Side-chain changes in a minibinder against a bacterial DUF4325 domain-containing protein

Target sequence: MIIDEINIANDFSDTPGARYKKDGPFSGEEFLEKHLRPKFINGLKENGEILIVLDNVWGYPSSFVSGSFGKLSIEYSSETVLKHLKFKSIDSRTRLEKIIYEINNPTRK

Starting binder, 89 residues: QLDLEKVKKSENAFKRFFLKVLDNMKDIKLSEDQVALVLVHLIEYFGKSQGEDPEKYLNDEKYAEETVKEHPDTLKEMGETAIKRVAAQ

Computed backbone of the complex, before any changes:
């Protein structure tokens, strides 16, 4: 059951950026710390799912995806993340595919 | 805000990269003015995502070339997004 939502464009940025906060604005690290991890943890506690809306952004850099969804996948495993995150992407199938690939194959840095 | 006419006349690494992206998107044709508009959006929003002044990409061609080589997937996605938004107008 969907218990919460993150709309990345509206809640965070329409221009996601670098991997780390030290490297620039709208980083994957910042998104993970402020939005993704807290809500994901609540999804675990409530045995629920968090809806991630991917639409209305200019793009998702590989560094951003690695520093947010990839890092979360390292912390909790690919299986657990995919069980508790649901994605909505009307704009592009390709960006969803990129994010799912990173969750399953996280870049360890 | 980038000058549209400056971008239109430039032979910039972002432009060369964008034209390759456009060639791979079947059945999408853009006028010369639309190409320039897409390039302005691409350079400005990519710069925003990196925390970089977009004028630097126009004024330093070697930096532009290095940037395109370093971020091909990001620029492809942003370029495709910009093309779709401009073509829908």
């Amino acid at each position: 059951m969907i218990i919460d939502e993150i709309n990345i464009a509206n809640d965070f940025s329409d221009t996601p950026g670098a991997r780390y906060k030290k490297d620039g604005p709208f980083s994957g690290e910042e998104f993970l710390e402020k939005h993704l991890r807290p809500k994901f943890i609540n999804g675990l506690k409530e045995n629920g799912e968090i809806l991630i809306v991917l639409d209305n952004v200019w793009g998702y850099p590989s560094s951003f995806v690695s520093g947010s969804f990839g890092k979360l996948s390292i912390e909790y495993s690919s299986e657990t993340v995919l069980k508790h995150l649901k994605f909505k992407s009307i704009d592009s199938r390709t960006r969803l595919e990129k994010i799912i690939y990173e969750i399953n194959n996280p870049t360890r840095k | 805000q980038l000058d549209l006419e400056k971008v239109k006349k430039s032979e910039n690494a972002f432009k060369r990269f964008f034209l390759k992206v456009l060639d791979n998107m079947k059945d999408i044709k853009l006028s010369e003015d639309q190409v320039a508009l897409v390039l302005v959006h691409l350079i400005e929003y990519f710069g925003k995502s990196q925390g970089e002044d977009p004028e630097k990409y126009l004024n330093d061609e070697k930096y532009a070339e290095e940037t395109v080589k370093e971020h091909p997937d990001t620029l492809k996605e942003m370029g495709e997004t910009a093309i779709k938004r401009v073509a829908a107008q």

The site on the target is mostly loops, including Asp14 to Ala18, Pro25, Phe26 and Asn56 to Pro61, while its helices contribute Ser62, Arg95 and Lys98. The binder faces it with helices 3 and 6. All structures and binding changes here are computed predictions, unconfirmed by measurement. Each mutation is made in the current lead, the best binder so far, which at first is the starting design.

1. Q: Binder Asp73, on helix 6, only grazes target Ser62 and Lys98. Does Asp73→Ser give the target a stronger partner?

A: No, a far weaker one is predicted, and the variant cannot be placed reliably. Losing a negative charge near Lys98 may matter, though such light contact hardly explains the size of the drop.

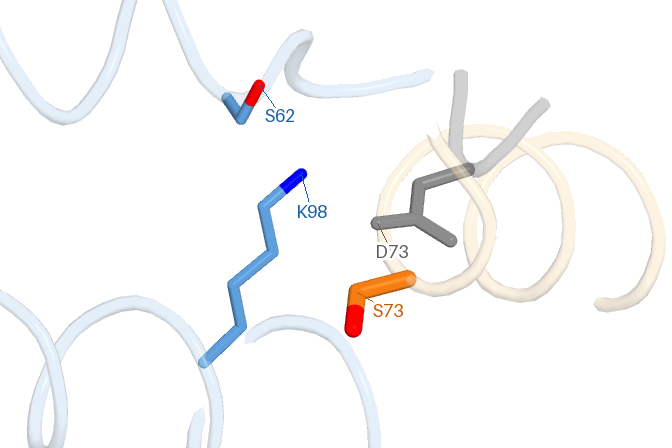
Asp73→Ser, with the old side chain gray, the new one orange, and target Ser62 and Lys98 blue. Here and below, any dashes link polar atoms that lie close in one sampled model; the description keeps to bonds found in a majority of the models.

2. Q: Binder Lys48, on helix 3, forms a salt bridge with target Asp14 and rests against Thr15 and Phe26. What is the binding outcome of Lys48→Asn?

A: A large predicted reduction, with no dependable model of the complex. Short, neutral asparagine probably cannot replace lysine's charge or reach.

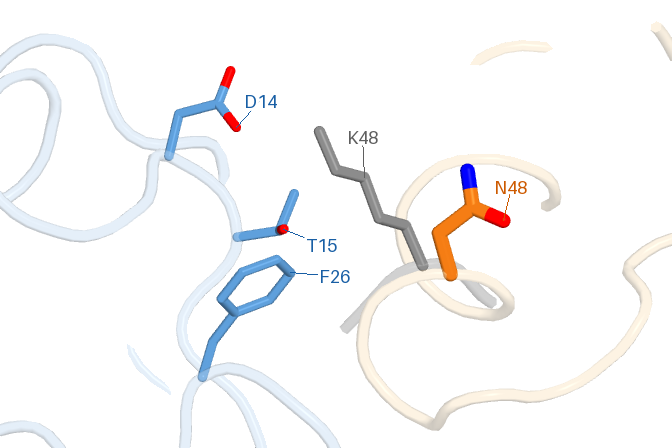
Lys48→Asn laid onto the earlier pose, beside target Asp14, Thr15 and Phe26.

3. Q: Binder Tyr45, on helix 3, lies against target Thr15 and Trp58. Which way does binding move with Tyr45→Trp?

A: Sharply downward in the prediction, and the binder's placement becomes uncertain. The larger ring may crowd the two target loops.

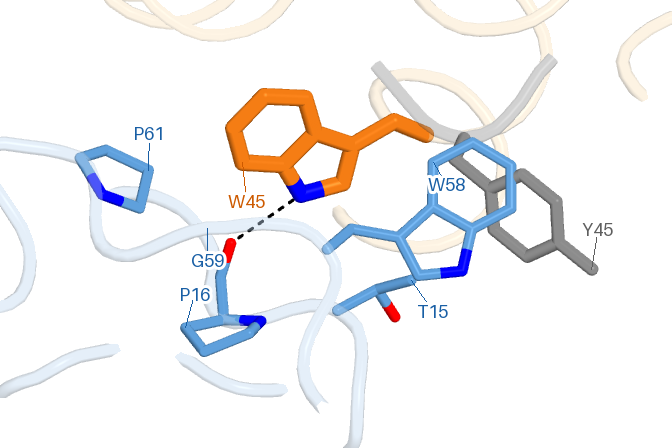
Tyr45→Trp near target Thr15, Pro16 and Trp58.

4. Q: Binder Thr74, on helix 6, sits against target Pro61. Is Thr74→Arg a good or bad idea for binding?

A: A bad idea, as predicted binding drops steeply. No reliable arrangement emerges, perhaps because a long, charged side chain has no room here.

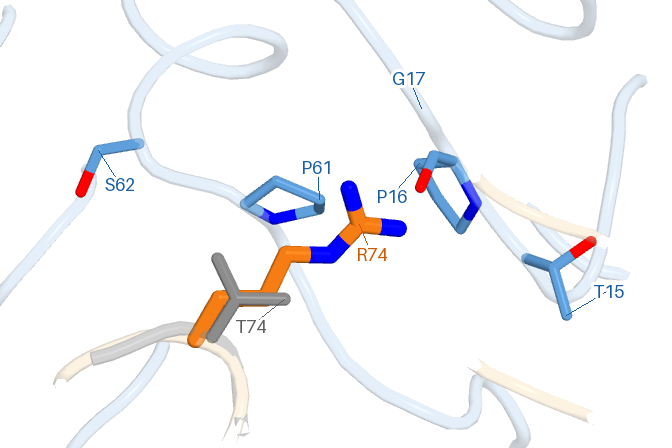
Thr74→Arg laid onto the earlier pose, near target Pro16, Pro61 and Ser62.

5. Q: Binder Ala82, on helix 6, just brushes target Trp58. If built, would Ala82→Val beat the current lead?

A: Probably not; it is expected to fall far short, and its docking is unresolved. The slight contact explains little, though branched valine might crowd its neighbours or strain the helix.

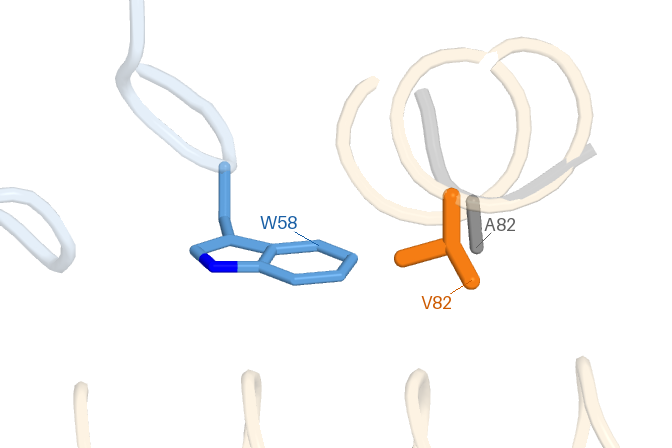
Ala82→Val laid onto the earlier pose, beside target Trp58.

6. Q: Binder Gln50, on helix 3, scarcely reaches target Asp23 and Pro25. With Gln50→Ile, does the binder hold on any differently?

A: Yes, it is predicted to lose much of its hold, with no trustworthy placement. These marginal contacts do not account for the loss.

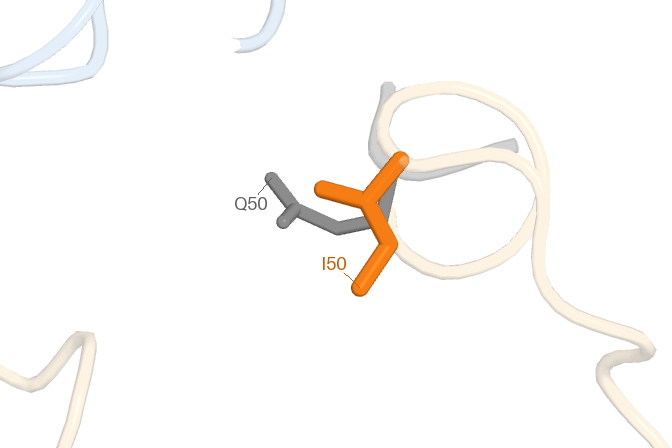
Gln50→Ile laid onto the earlier pose, with no target residue close enough to draw.

7. Q: Binder Ser49, on helix 3, tucks against target Thr15. Does Ser49→Leu make a stronger partner?

A: No, a much weaker one is predicted, and the bound geometry is uncertain. Leucine may be too bulky so close to the target loop.

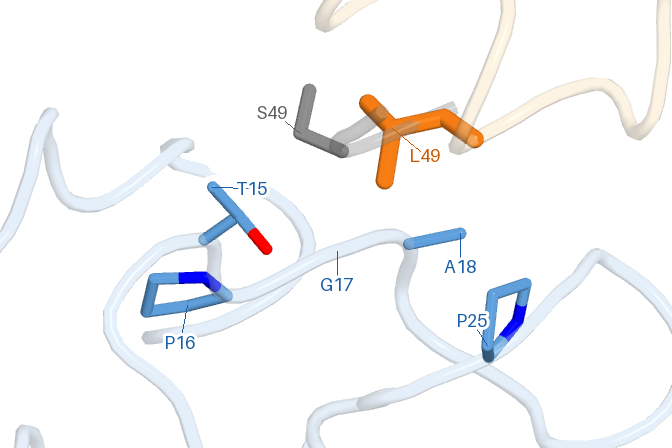
Ser49→Leu near target Thr15 to Ala18 and Pro25.

8. Q: Binder Glu77, on helix 6, forms salt bridges with target Arg95 and Lys98, touches Gly59 and hydrogen-bonds to the Tyr60 backbone. What comes of Glu77→Tyr?

A: A large reduction in computed binding, without a convincing complex. A neutral ring presumably cannot stand in for a carboxylate that serves two positive charges and a backbone group.

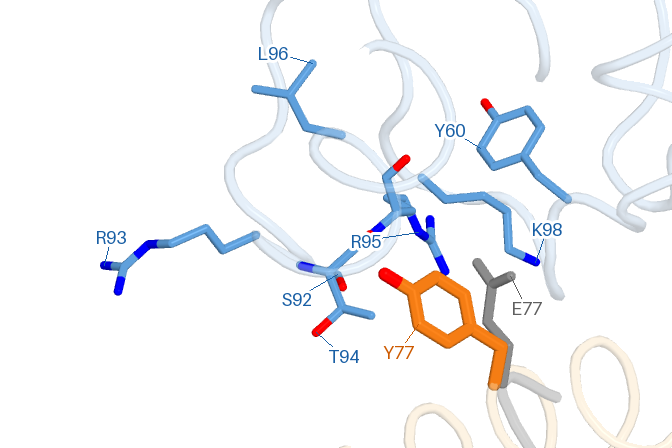
Glu77→Tyr laid onto the earlier pose, near target Tyr60, Arg95 and Lys98.

9. Q: Binder Ser49 still adjoins target Thr15. Which direction does binding take with Ser49→Ala?

A: Far downward, by prediction, with no settled placement. Alanine removes only the hydroxyl, suggesting that polarity matters as well as size, although the contacts reveal no hydrogen bond to the target.

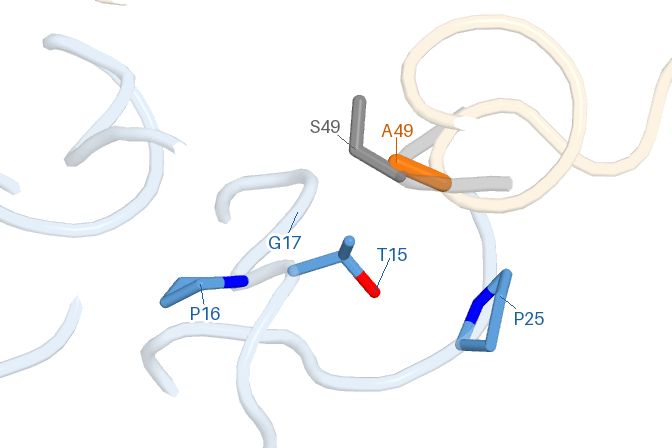
Ser49→Ala laid onto the earlier pose, near target Thr15 to Gly17 and Pro25.

10. Q: Binder His41, on helix 3, leans on target Trp58. Is His41→Tyr a good or bad idea?

A: A good idea: predicted affinity rises, and this variant becomes the current lead. Tyrosine also contacts Trp58, and its larger ring may fit better in this setting.

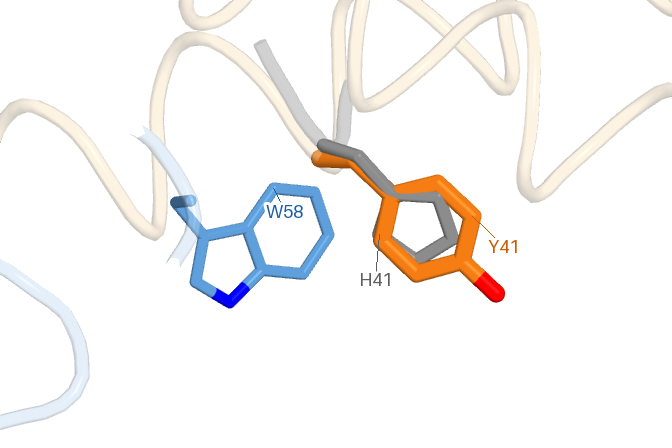
His41→Tyr beside target Trp58.

11. Q: Binder Tyr45 still touches target Thr15 and Trp58. Would Tyr45→Ile outdo the current lead?

A: Probably not; its modelled binding falls short. Isoleucine keeps the Trp58 contact but loses Thr15, suggesting that this position should engage both loops.

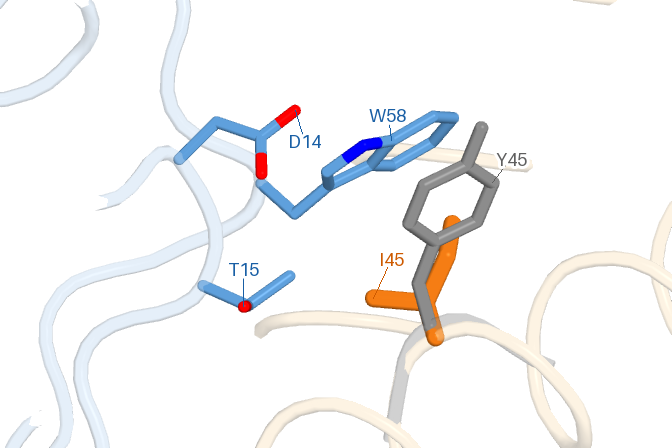
Tyr45→Ile with target Asp14, Thr15 and Trp58.

12. Q: If Tyr45→Asn replaces that same ring against target Thr15 and Trp58, does the binder's hold change?

A: Yes, it is predicted to hold on far better, so Asn45 joins Tyr41 in the current lead. Asparagine touches both target residues and adds a hydrogen bond to Trp58. That bond, made without much bulk, probably explains the gain.

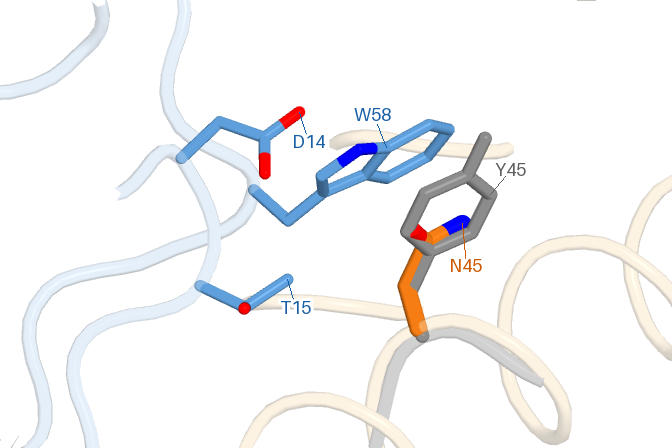
Tyr45→Asn with target Asp14, Thr15 and Trp58.

13. Q: Binder Arg85, on helix 6, lies along target Trp58. Does Arg85→Met give the target a stronger partner?

A: No, a weaker one is predicted. Methionine still meets Trp58, so the contacts leave the loss unexplained, though arginine's positive charge may favor the aromatic ring.

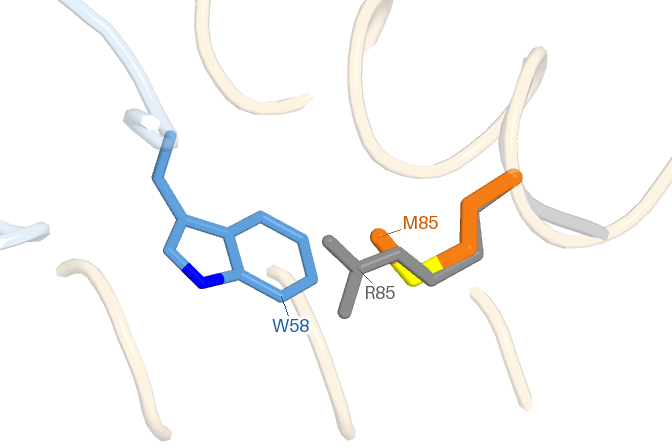
Arg85→Met beside target Trp58.

14. Q: Binder Ser49 remains against target Thr15. What is the outcome of Ser49→Leu now that the binder carries Tyr41 and Asn45?

A: Again a large predicted reduction, with no reliable complex. A smaller neighbour at binder position 45 apparently does not make room for leucine.

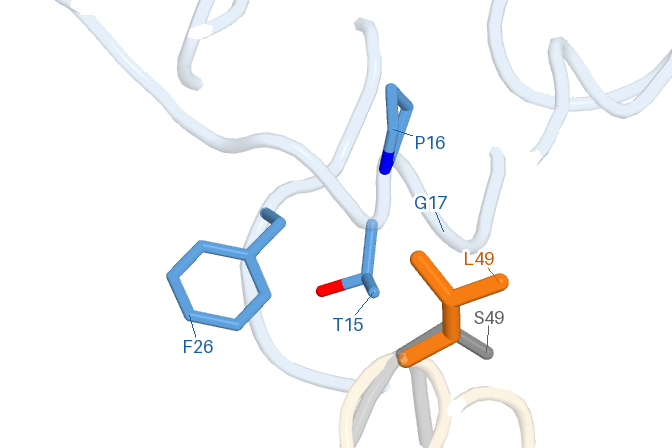
Ser49→Leu laid onto the earlier pose, near target Thr15 to Gly17 and Phe26.

15. Q: Binder Thr81, on helix 6, presses against target Trp58 and hydrogen-bonds to its backbone and to target Arg95. Where does binding go with Thr81→Ser?

A: Steeply downward, as computed. Serine keeps all these contacts, so they do not explain the fall. Threonine's methyl group may fill space or steady the hydroxyl.

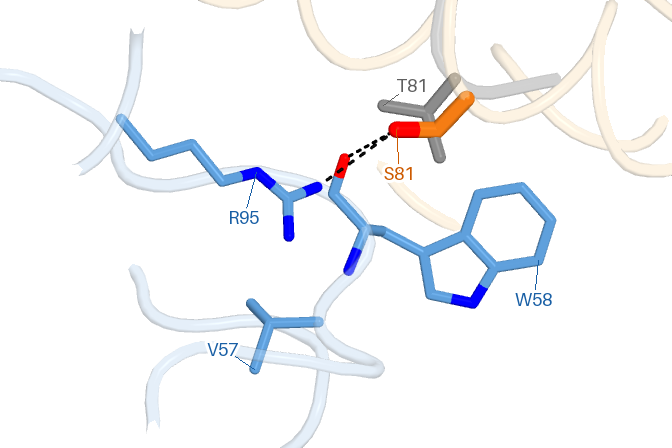
Thr81→Ser with target Val57, Trp58 and Arg95.

16. Q: Binder Asp73 has no consistent target contact in the current lead. Is Asp73→Glu a good or bad idea?

A: A good idea: modelled affinity rises, and Glu73 is carried forward. It hydrogen-bonds to target Ser62 and forms a salt bridge with target Lys98. The extra methylene probably brings the charge within reach.

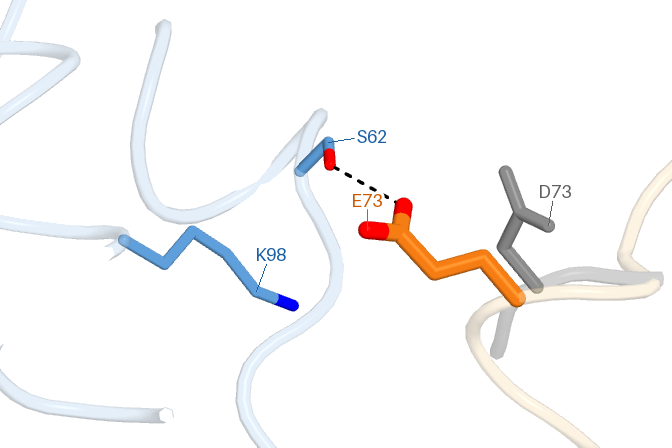
Asp73→Glu with target Ser62 and Lys98.

17. Q: Binder Tyr41 rests on target Trp58. Would the reversal Tyr41→His beat the current lead?

A: Probably not; they are predicted to be about even, and Tyr41 stays. Histidine keeps the Trp58 contact, while binder Arg85 regains a hydrogen bond to the target Val57 backbone that the starting design has. That bond may offset the smaller ring, or tyrosine's advantage may depend on its neighbours.

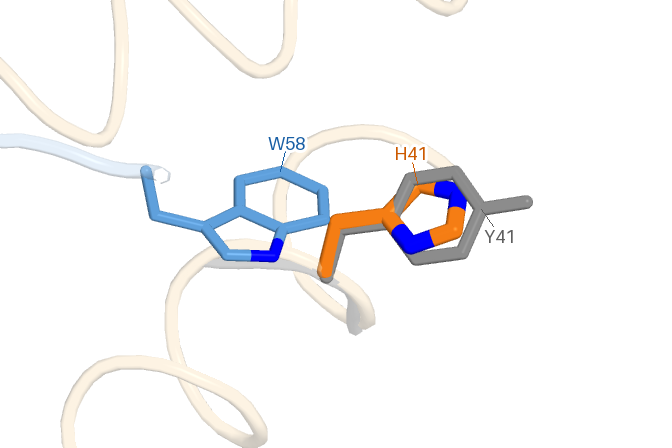
Tyr41→His beside target Trp58.

The best design overall carries His41→Tyr + Tyr45→Asn + Asp73→Glu. Its predicted binding is far better than the starting design's, and its interface is modelled with confidence.

Final binder: QLDLEKVKKSENAFKRFFLKVLDNMKDIKLSEDQVALVLVYLIENFGKSQGEDPEKYLNDEKYAEETVKEHPETLKEMGETAIKRVAAQ

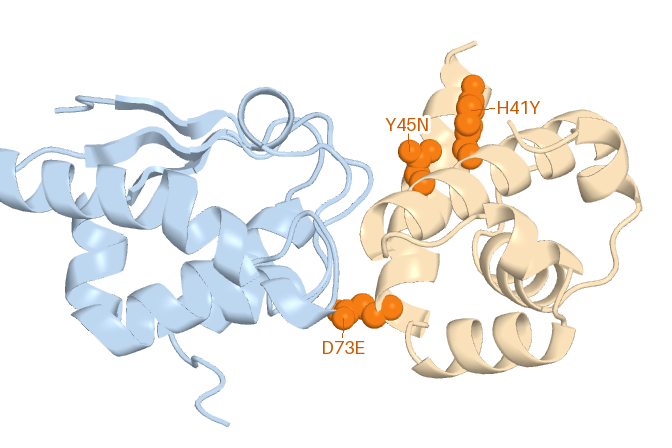
The final complex, with the target pale blue, the binder pale orange and the side chains of His41→Tyr + Tyr45→Asn + Asp73→Glu as orange spheres.

The predictions favor a binder that surrounds target Trp58, using binder positions 41, 45, 78, 81 and 85. At 45, compact, hydrogen-bonding asparagine does better than an aromatic ring or isoleucine. Threonine is preferred to serine at 81, and arginine to methionine at 85. Either tyrosine or histidine serves at 41 in the final setting, while Met78 supplies a nonpolar contact that no trial tests.

Around this centre, they favor complementary charges with enough reach: binder Lys48 for target Asp14, binder Glu77 for target Arg95 and Lys98, and binder Glu73 for target Lys98, with a hydrogen bond to Ser62. The binder's small, polar Ser49 and Thr74 suit target Thr15 and Pro61, respectively.

The predictions argue against removing those charges, adding bulk at binder positions 49, 74 or 82, or trimming Ser49 to alanine. Light contact is also no guarantee that a position is free to change, as Gln50→Ile and Ala82→Val show.